Q: Which surface of this bacterial DUF2237 domain-containing protein does the 68-residue minibinder cover?
The target sequence is: MKQNLLGEPLQTCSHMPLTGFYRDGLCRTDEHDRGRHVVCAQMTEHFLDFSKAQGNDLSTPIQPHFPGLKPGDFWCLCALRWIEAYQAGLAPKIRFAATDQALLQYIDMASLRPYALDIN
The starting binder is: GEEERRELYEELVELFIEEARKRFPDLSEEEIRELAEEMARNLLIYSPEFLDSPEAREAAVEVLFLVE

Here is the predicted structure of the unmutated complex.
């Protein structure tokens, strides 16, 4: 069973838009997911513009199956794409309950905590 | 019906196998089929309304690998 950043069973990130490497709504990863689509992040306009400029265009539709993401949508981002945005000061907030603990292989909890949507 | 869904599943699996061979040339044929079957099942469960034509099914398989 995959665990989230809280050490609990991984929760669904989003089915609408349908996300996840396996398109099951879960930000889970395994040896086939080389991008590590583990970060359940809530899109912002600034992040979407930044990501497009960096070569990961998430906002332009690819019909019929990718409608383009809008601010407020949740998406399973690749770990390194989230970290790229973090280093630029443009990282979106994260739903910890829907983010795979594998993200901790790339960045520590102290750095992630300010971005949490779902911890007190 | 159930027969139509089974036929759609088999088509999606073959499409995913073709794409997975391109993207993961180091996987065995058995590993490729396992990956393709899981992806096909998930598309049918969560996104069946976007699978109405051969072109839409092919596009669904390709888009999965385009965004990060």
């Amino acid at each position: 069973m995959k665990q989230n950043l809280l050490g609990e069973p991984l929760q669904t990130c989003s089915h609408m838009p349908l996300t996840g490497f396996y398109r099951d709504g879960l930000c889970r990863t395994d040896e086939h997911d080389r991008g590590r689509h583990v970060v359940c992040a809530q899109m912002t306009e600034h992040f979407l513009d930044f990501s497009k400029a960096q070569g990961n265009d998430l906002s332009t539709p690819i019909q019929p199956h990718f409608p383009g993401l809008k601010p407020g949508d949740f998406w399973c981002l690749c770990a390194l794409r989230w970290i790229e945005a973090y280093q630029a000061g443009l990282a979106p907030k994260i739903r910890f309950a829907a983010t795979d603990q594998a993200l901790l292989q790339y960045i520590d909890m102290a750095s992630l905590r300010p971005y949490a949507l779902d911890i007190n | 019906g159930e027969e139509e869904r089974r036929e759609l599943y088999e088509e999606l699996v073959e499409l995913f196998i073709e794409e997975a061979r391109k993207r993961f040339p180091d996987l065995s044929e058995e590993e490729i089929r396992e990956l393709a079957e899981e992806m096909a099942r998930n598309l049918l469960i969560y996104s069946p309304e976007f699978l109405d034509s051969p072109e839409a099914r092919e596009a669904a398989v390709e888009v999965l690998f385009l965004v990060e």

A: Mostly loops, including the target's Phe21 to Asp24 and Ile62 to Phe66, plus some strand around Trp75. The binder meets them with its second and third helices and adjoining loops. Every structure and effect on binding here is computed, not measured.

Q: The binder's Ala60, in helix 3, rests against the target's His65. Its terminal Glu68 contacts the target's Asn56 and Cys78 and forms a salt bridge with Arg81. How would binding shift with Ala60→Leu and Glu68→Phe?

A: It would likely weaken. The model cannot place this variant reliably, so its contacts are uncertain and neither change can be singled out.

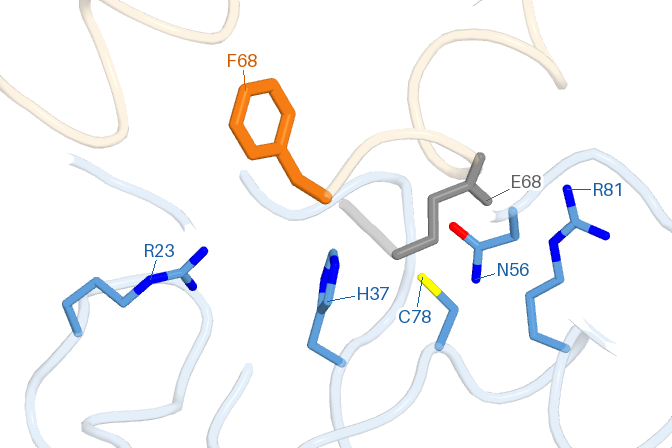
Glu68→Phe, with the old side chain gray, the new one orange, and target residues including Asn56, Cys78 and Arg81 blue. In every panel, a dashed line is a polar contact in that particular model; the description keeps to bonds found in a majority of the models.

Q: The binder's Leu64, in helix 3, lies against the target's Arg23. Should Leu64→Val be avoided?

A: No, predicted binding rises sharply, and this becomes the working design. Valine keeps the contact and adds a backbone hydrogen bond to Arg23, which the binder's Asn42 now touches too. A compact, branched side chain may let the helix sit more snugly.

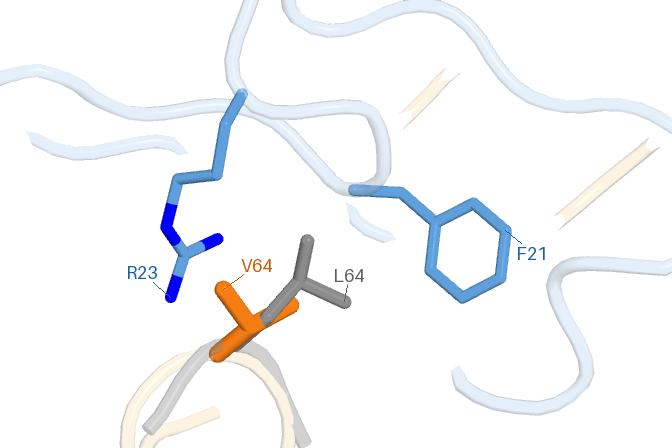
Leu64→Val beside the target's Phe21 and Arg23.

Q: The binder's loop residue Leu51 only grazes the target's His65. Would Leu51→Thr improve on the working design?

A: No, a predicted setback. Threonine makes no lasting target contact. The binder's tail gains backbone hydrogen bonds, but packing against the target's Tyr22, His32 and Leu58 diminishes. Leucine may help hold the binder's own shape.

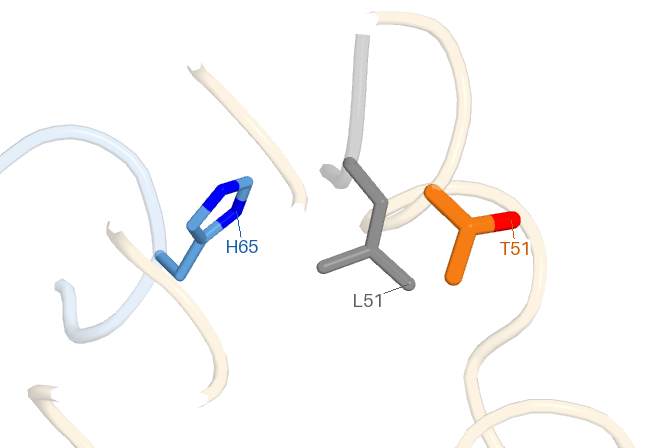
Leu51→Thr near the target's His65.

Q: The binder's Val64 touches and hydrogen-bonds to the target's Arg23. What would Val64→Phe do?

A: Binding would likely weaken. Phenylalanine keeps both interactions and reaches the target's Tyr22, but the binder's Leu35 and Asn42 lose contacts with the target's Phe21 and Arg23. The ring may nudge helix 2 aside.

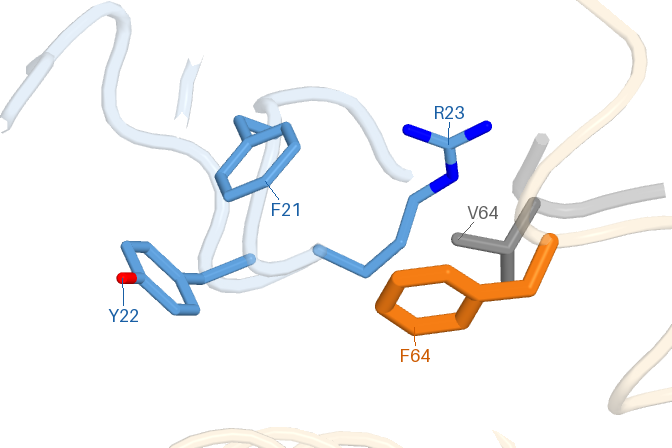
Val64→Phe with the target's Phe21, Tyr22 and Arg23.

Q: The binder's loop residue Phe50 has packing and a backbone hydrogen bond with the target's His65, as Val64 does with Arg23. Should Phe50→Thr with Val64→Lys be avoided?

A: Yes, predicted binding drops steeply. Threonine hydrogen-bonds to His65 but loses the packing. Lysine bonds to the target's Phe21 backbone while bringing positive charge close to Arg23. Repulsion is plausible, though either change could be responsible.

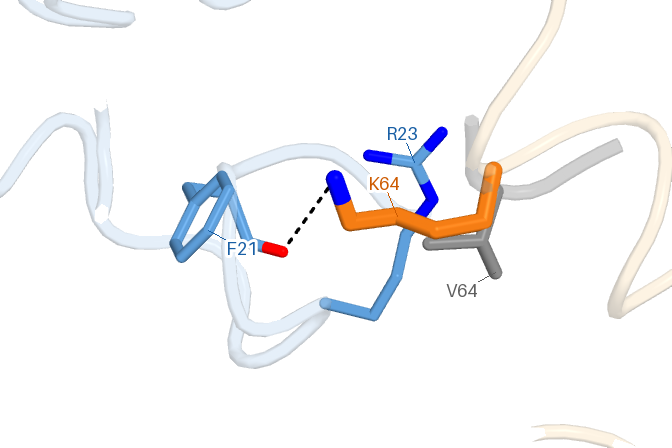
Val64→Lys beside the target's Phe21 and Arg23.

Q: The binder's Glu68 still engages the target's Asn56, Cys78 and Arg81. Would Glu68→Gln be an improvement?

A: Yes, a predicted gain, and it is carried forward. Glutamine trades those contacts, salt bridge included, for packing and hydrogen bonds with the target's His37. The binder's Val67 adds a backbone bond to the target's Arg23. A neutral amide, able to both donate and accept hydrogen bonds, may suit this alternative anchorage.

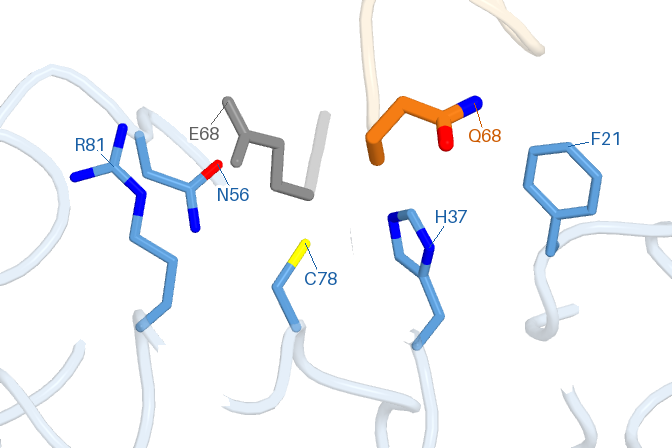
Glu68→Gln with the target's His37, Asn56, Cys78 and Arg81.

Q: The binder's Leu35, in helix 2, touches the target's Phe21, Tyr22 and His32. How would binding respond to Leu35→Val?

A: It would probably strengthen, so valine joins the working design. It keeps Tyr22 and His32 but gives up Phe21, while the binder's Gln68 gains a backbone bond to the target's Trp75. The shorter side chain may fit these rings more comfortably.

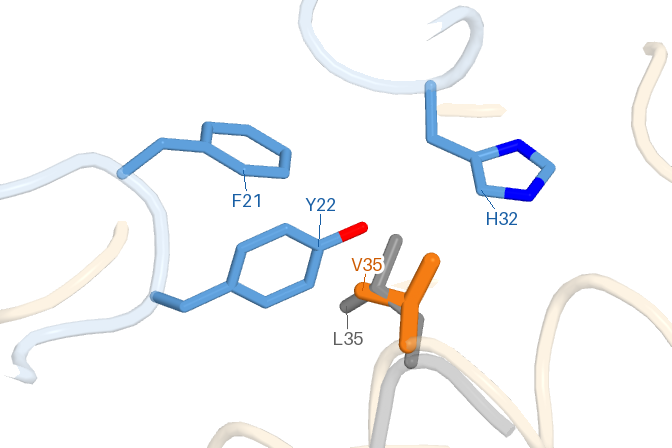
Leu35→Val among the target's Phe21, Tyr22 and His32.

Q: The binder's Leu51 now has no persistent target contact. Should Leu51→Tyr be avoided?

A: Yes, predicted binding falls a long way. Tyrosine finds no steady partner either, and the bond from the binder's Gln68 to the target's Trp75 disappears. That hardly explains so large a drop; as with threonine, the binder's own packing may suffer.

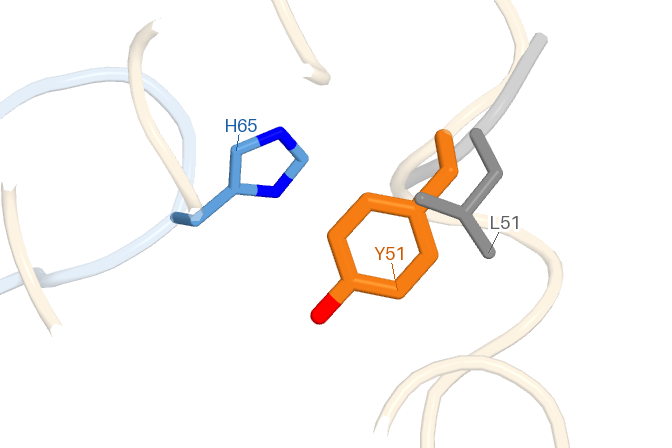
Leu51→Tyr near the target's His65.

Q: The binder's Glu38, in helix 2, leans on the target's Tyr22 and pairs with Arg28, close to the like-charged Asp24. Would Glu38→Lys improve the working design?

A: No, it is predicted to be a lateral move, and glutamate stays. Lysine keeps the Tyr22 contact and forms a salt bridge with the target's Asp30 instead. This mixed-charge patch seems to offer either charge a partner.

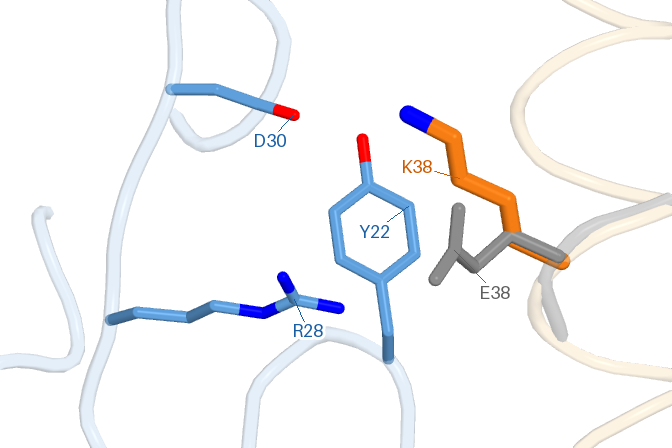
Glu38→Lys with the target's Tyr22, Arg28 and Asp30.

Q: The binder's Met39, also in helix 2, sits against the target's Phe21 and Tyr22. How would Met39→Phe affect binding?

A: It would likely weaken. Phenylalanine touches the same two rings, so the contacts give no explanation. Flexible methionine may simply conform to them better.

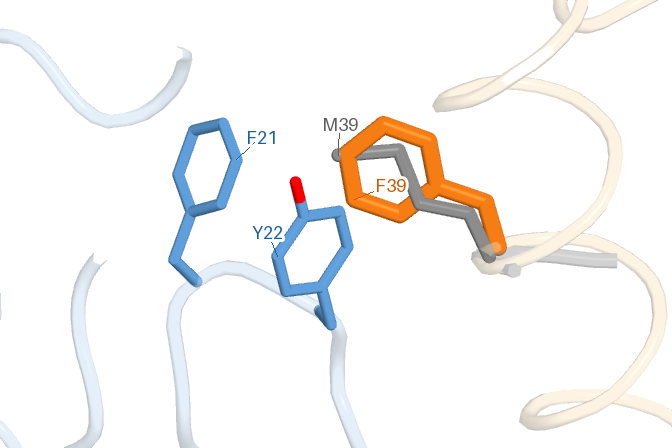
Met39→Phe against the target's Phe21 and Tyr22.

Q: The binder's Val64 remains packed and bonded to the target's Arg23. Should the reversal Val64→Leu be avoided?

A: Yes, the predicted loss is large. Leucine keeps both interactions, so the hydrogen bond alone cannot explain valine's advantage. The binder's Leu66 and Gln68 lose contacts with the target's Ile62 and Trp75, suggesting that leucine's shape displaces the end of the chain.

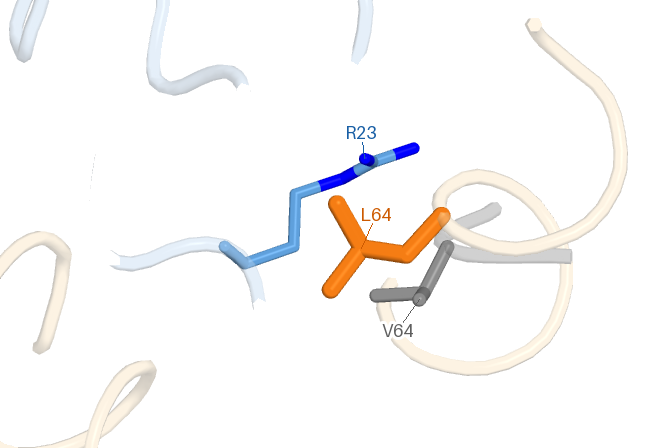
Val64→Leu beside the target's Arg23.

Q: At that same contact with the target's Arg23, would Val64→Tyr be an improvement?

A: No, a predicted setback. Tyrosine holds Arg23, but contacts elsewhere reshuffle: the binder's Val35 leaves the target's Tyr22, and its Asn42 leaves Arg23. Like phenylalanine, it may disturb helix 2.

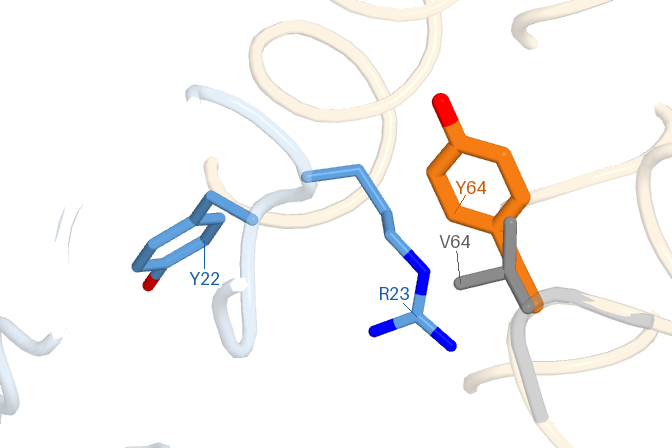
Val64→Tyr with the target's Tyr22 and Arg23.

Q: The binder's Phe50 rests on the target's His65, which Ala59 in the binder's helix 3 only brushes. How would binding shift with Phe50→Leu and Ala59→Glu?

A: It would probably strengthen, and both are kept. Leucine packs against His65 and makes a backbone hydrogen bond to it, while the longer glutamate now reaches it too. Fuller enclosure of the histidine may help, but the credit cannot be divided.

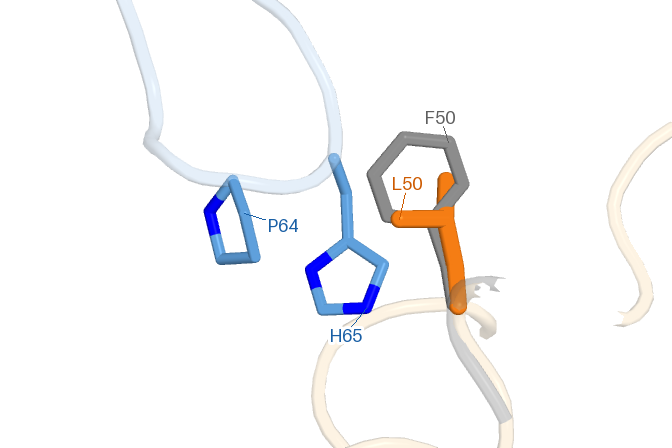
Phe50→Leu beside the target's Pro64 and His65.

Q: The binder's Ala60 also touches the target's His65. Should Ala60→Gly be avoided?

A: Yes, here predicted binding drops sharply. Glycine scarcely reaches His65, and the binder's Val63 shifts from it to the target's Phe66. Losing the methyl group may loosen both the helix and a hold on His65 that depends on it in this design.

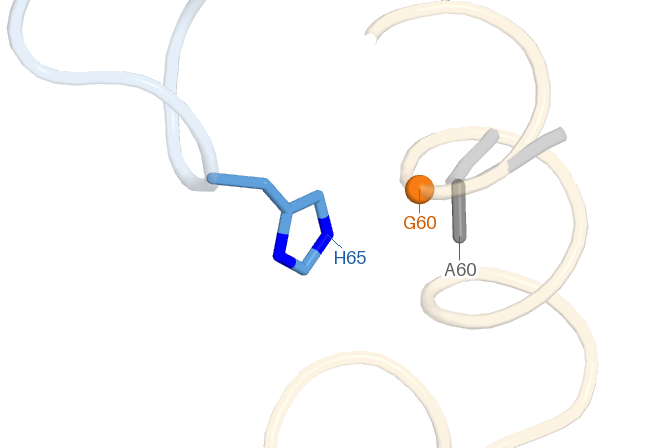
Ala60→Gly beside the target's His65.

Q: The binder's loop residue Phe24 touches the target's Phe21, and Ala56 in the binder's helix 3 makes a backbone hydrogen bond to the target's His65. Would Phe24→Met with Ala56→Ser improve the working design?

A: Yes, a predicted improvement, and both go forward. Methionine keeps the Phe21 contact, while serine's hydroxyl adds a second bond to His65. That bond is a plausible contributor, though neither change appears alone.

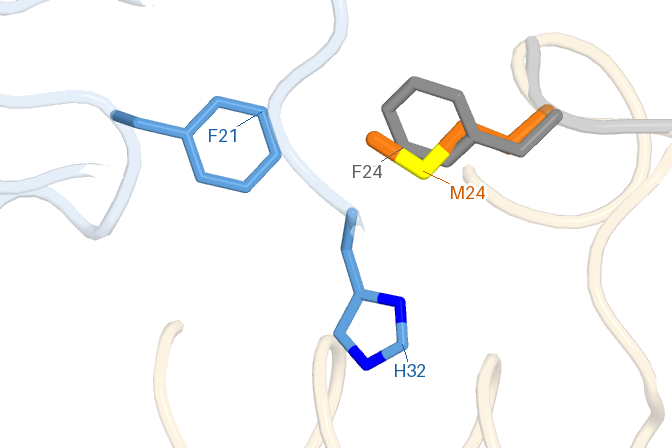
Phe24→Met near the target's Phe21 and His32.

Q: The binder's Val64 still lies against the target's positively charged Arg23. What would Val64→Asp do?

A: Binding would likely weaken. Aspartate keeps the existing interactions and adds a salt bridge to Arg23, but the binder's Met39 loses the target's Phe21. The ion pair may not repay the cost of stripping water from a charged group.

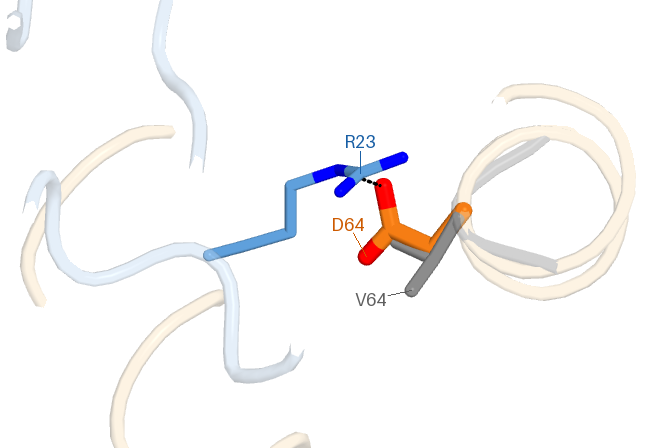
Val64→Asp beside the target's Arg23.

Q: The binder's Ala60 still touches the target's His65. With Met24 and Ser56 in place, should Ala60→Gly be avoided?

A: Not necessarily; this time it is predicted to be roughly neutral, and alanine stays. Glycine again hardly touches His65, but other contacts hold. Ser56's extra bond may compensate, although Met24 is also new.

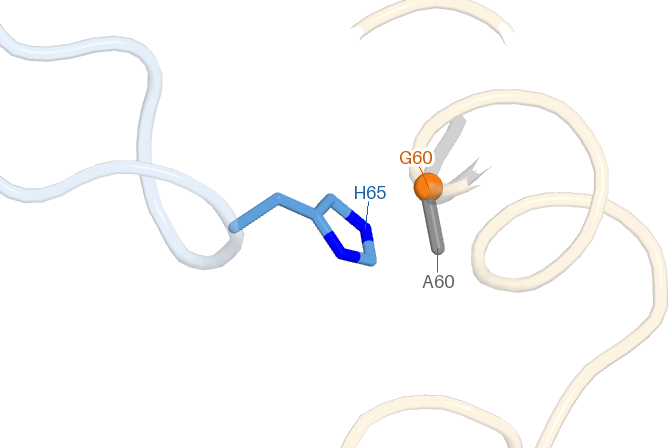
Ala60→Gly next to the target's His65.

Q: Which design comes out best overall?

A: The one carrying Phe24→Met, Leu35→Val, Phe50→Leu, Ala56→Ser, Ala59→Glu, Leu64→Val and Glu68→Gln. It is predicted to bind far better than the start, with a confidently modelled interface.
Its sequence is: GEEERRELYEELVELFIEEARKRMPDLSEEEIREVAEEMARNLLIYSPELLDSPESREEAVEVVFLVQ

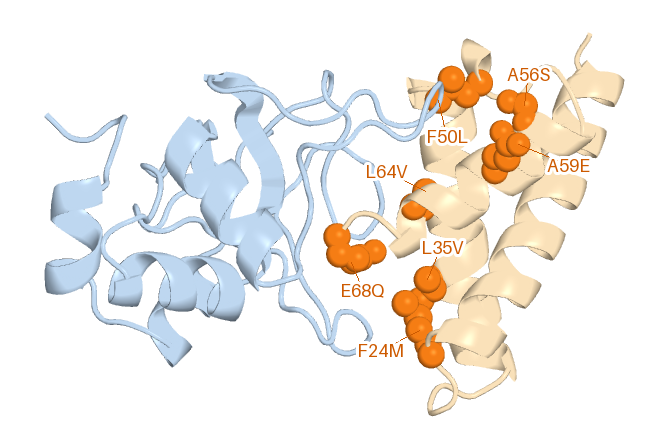
The final complex, with the target pale blue, the binder pale orange, and side chains that differ from the start as orange spheres.

Q: What does this target want from a binder?

A: The predictions favor moderate-sized nonpolar side chains on the target's Phe21 to Arg23: the binder's Val35, Met39 and especially Val64. They favor surrounding the target's His65 with the binder's Leu50, Ser56, Glu59 and Ala60, the first three adopted in paired changes, and a neutral Gln68 facing the target's His37.

The binder's Asp26, Asn42, Tyr46, Val63 and Val67 also carry the modelled interface, though none is varied. Binder position 38 tolerates either charge.

The predictions argue against leucine, aromatic rings or aspartate at binder position 64, phenylalanine at 39, and threonine or tyrosine in place of Leu51, even though it hardly meets the target. Glycine at 60 is a risk that depends on the rest of the design.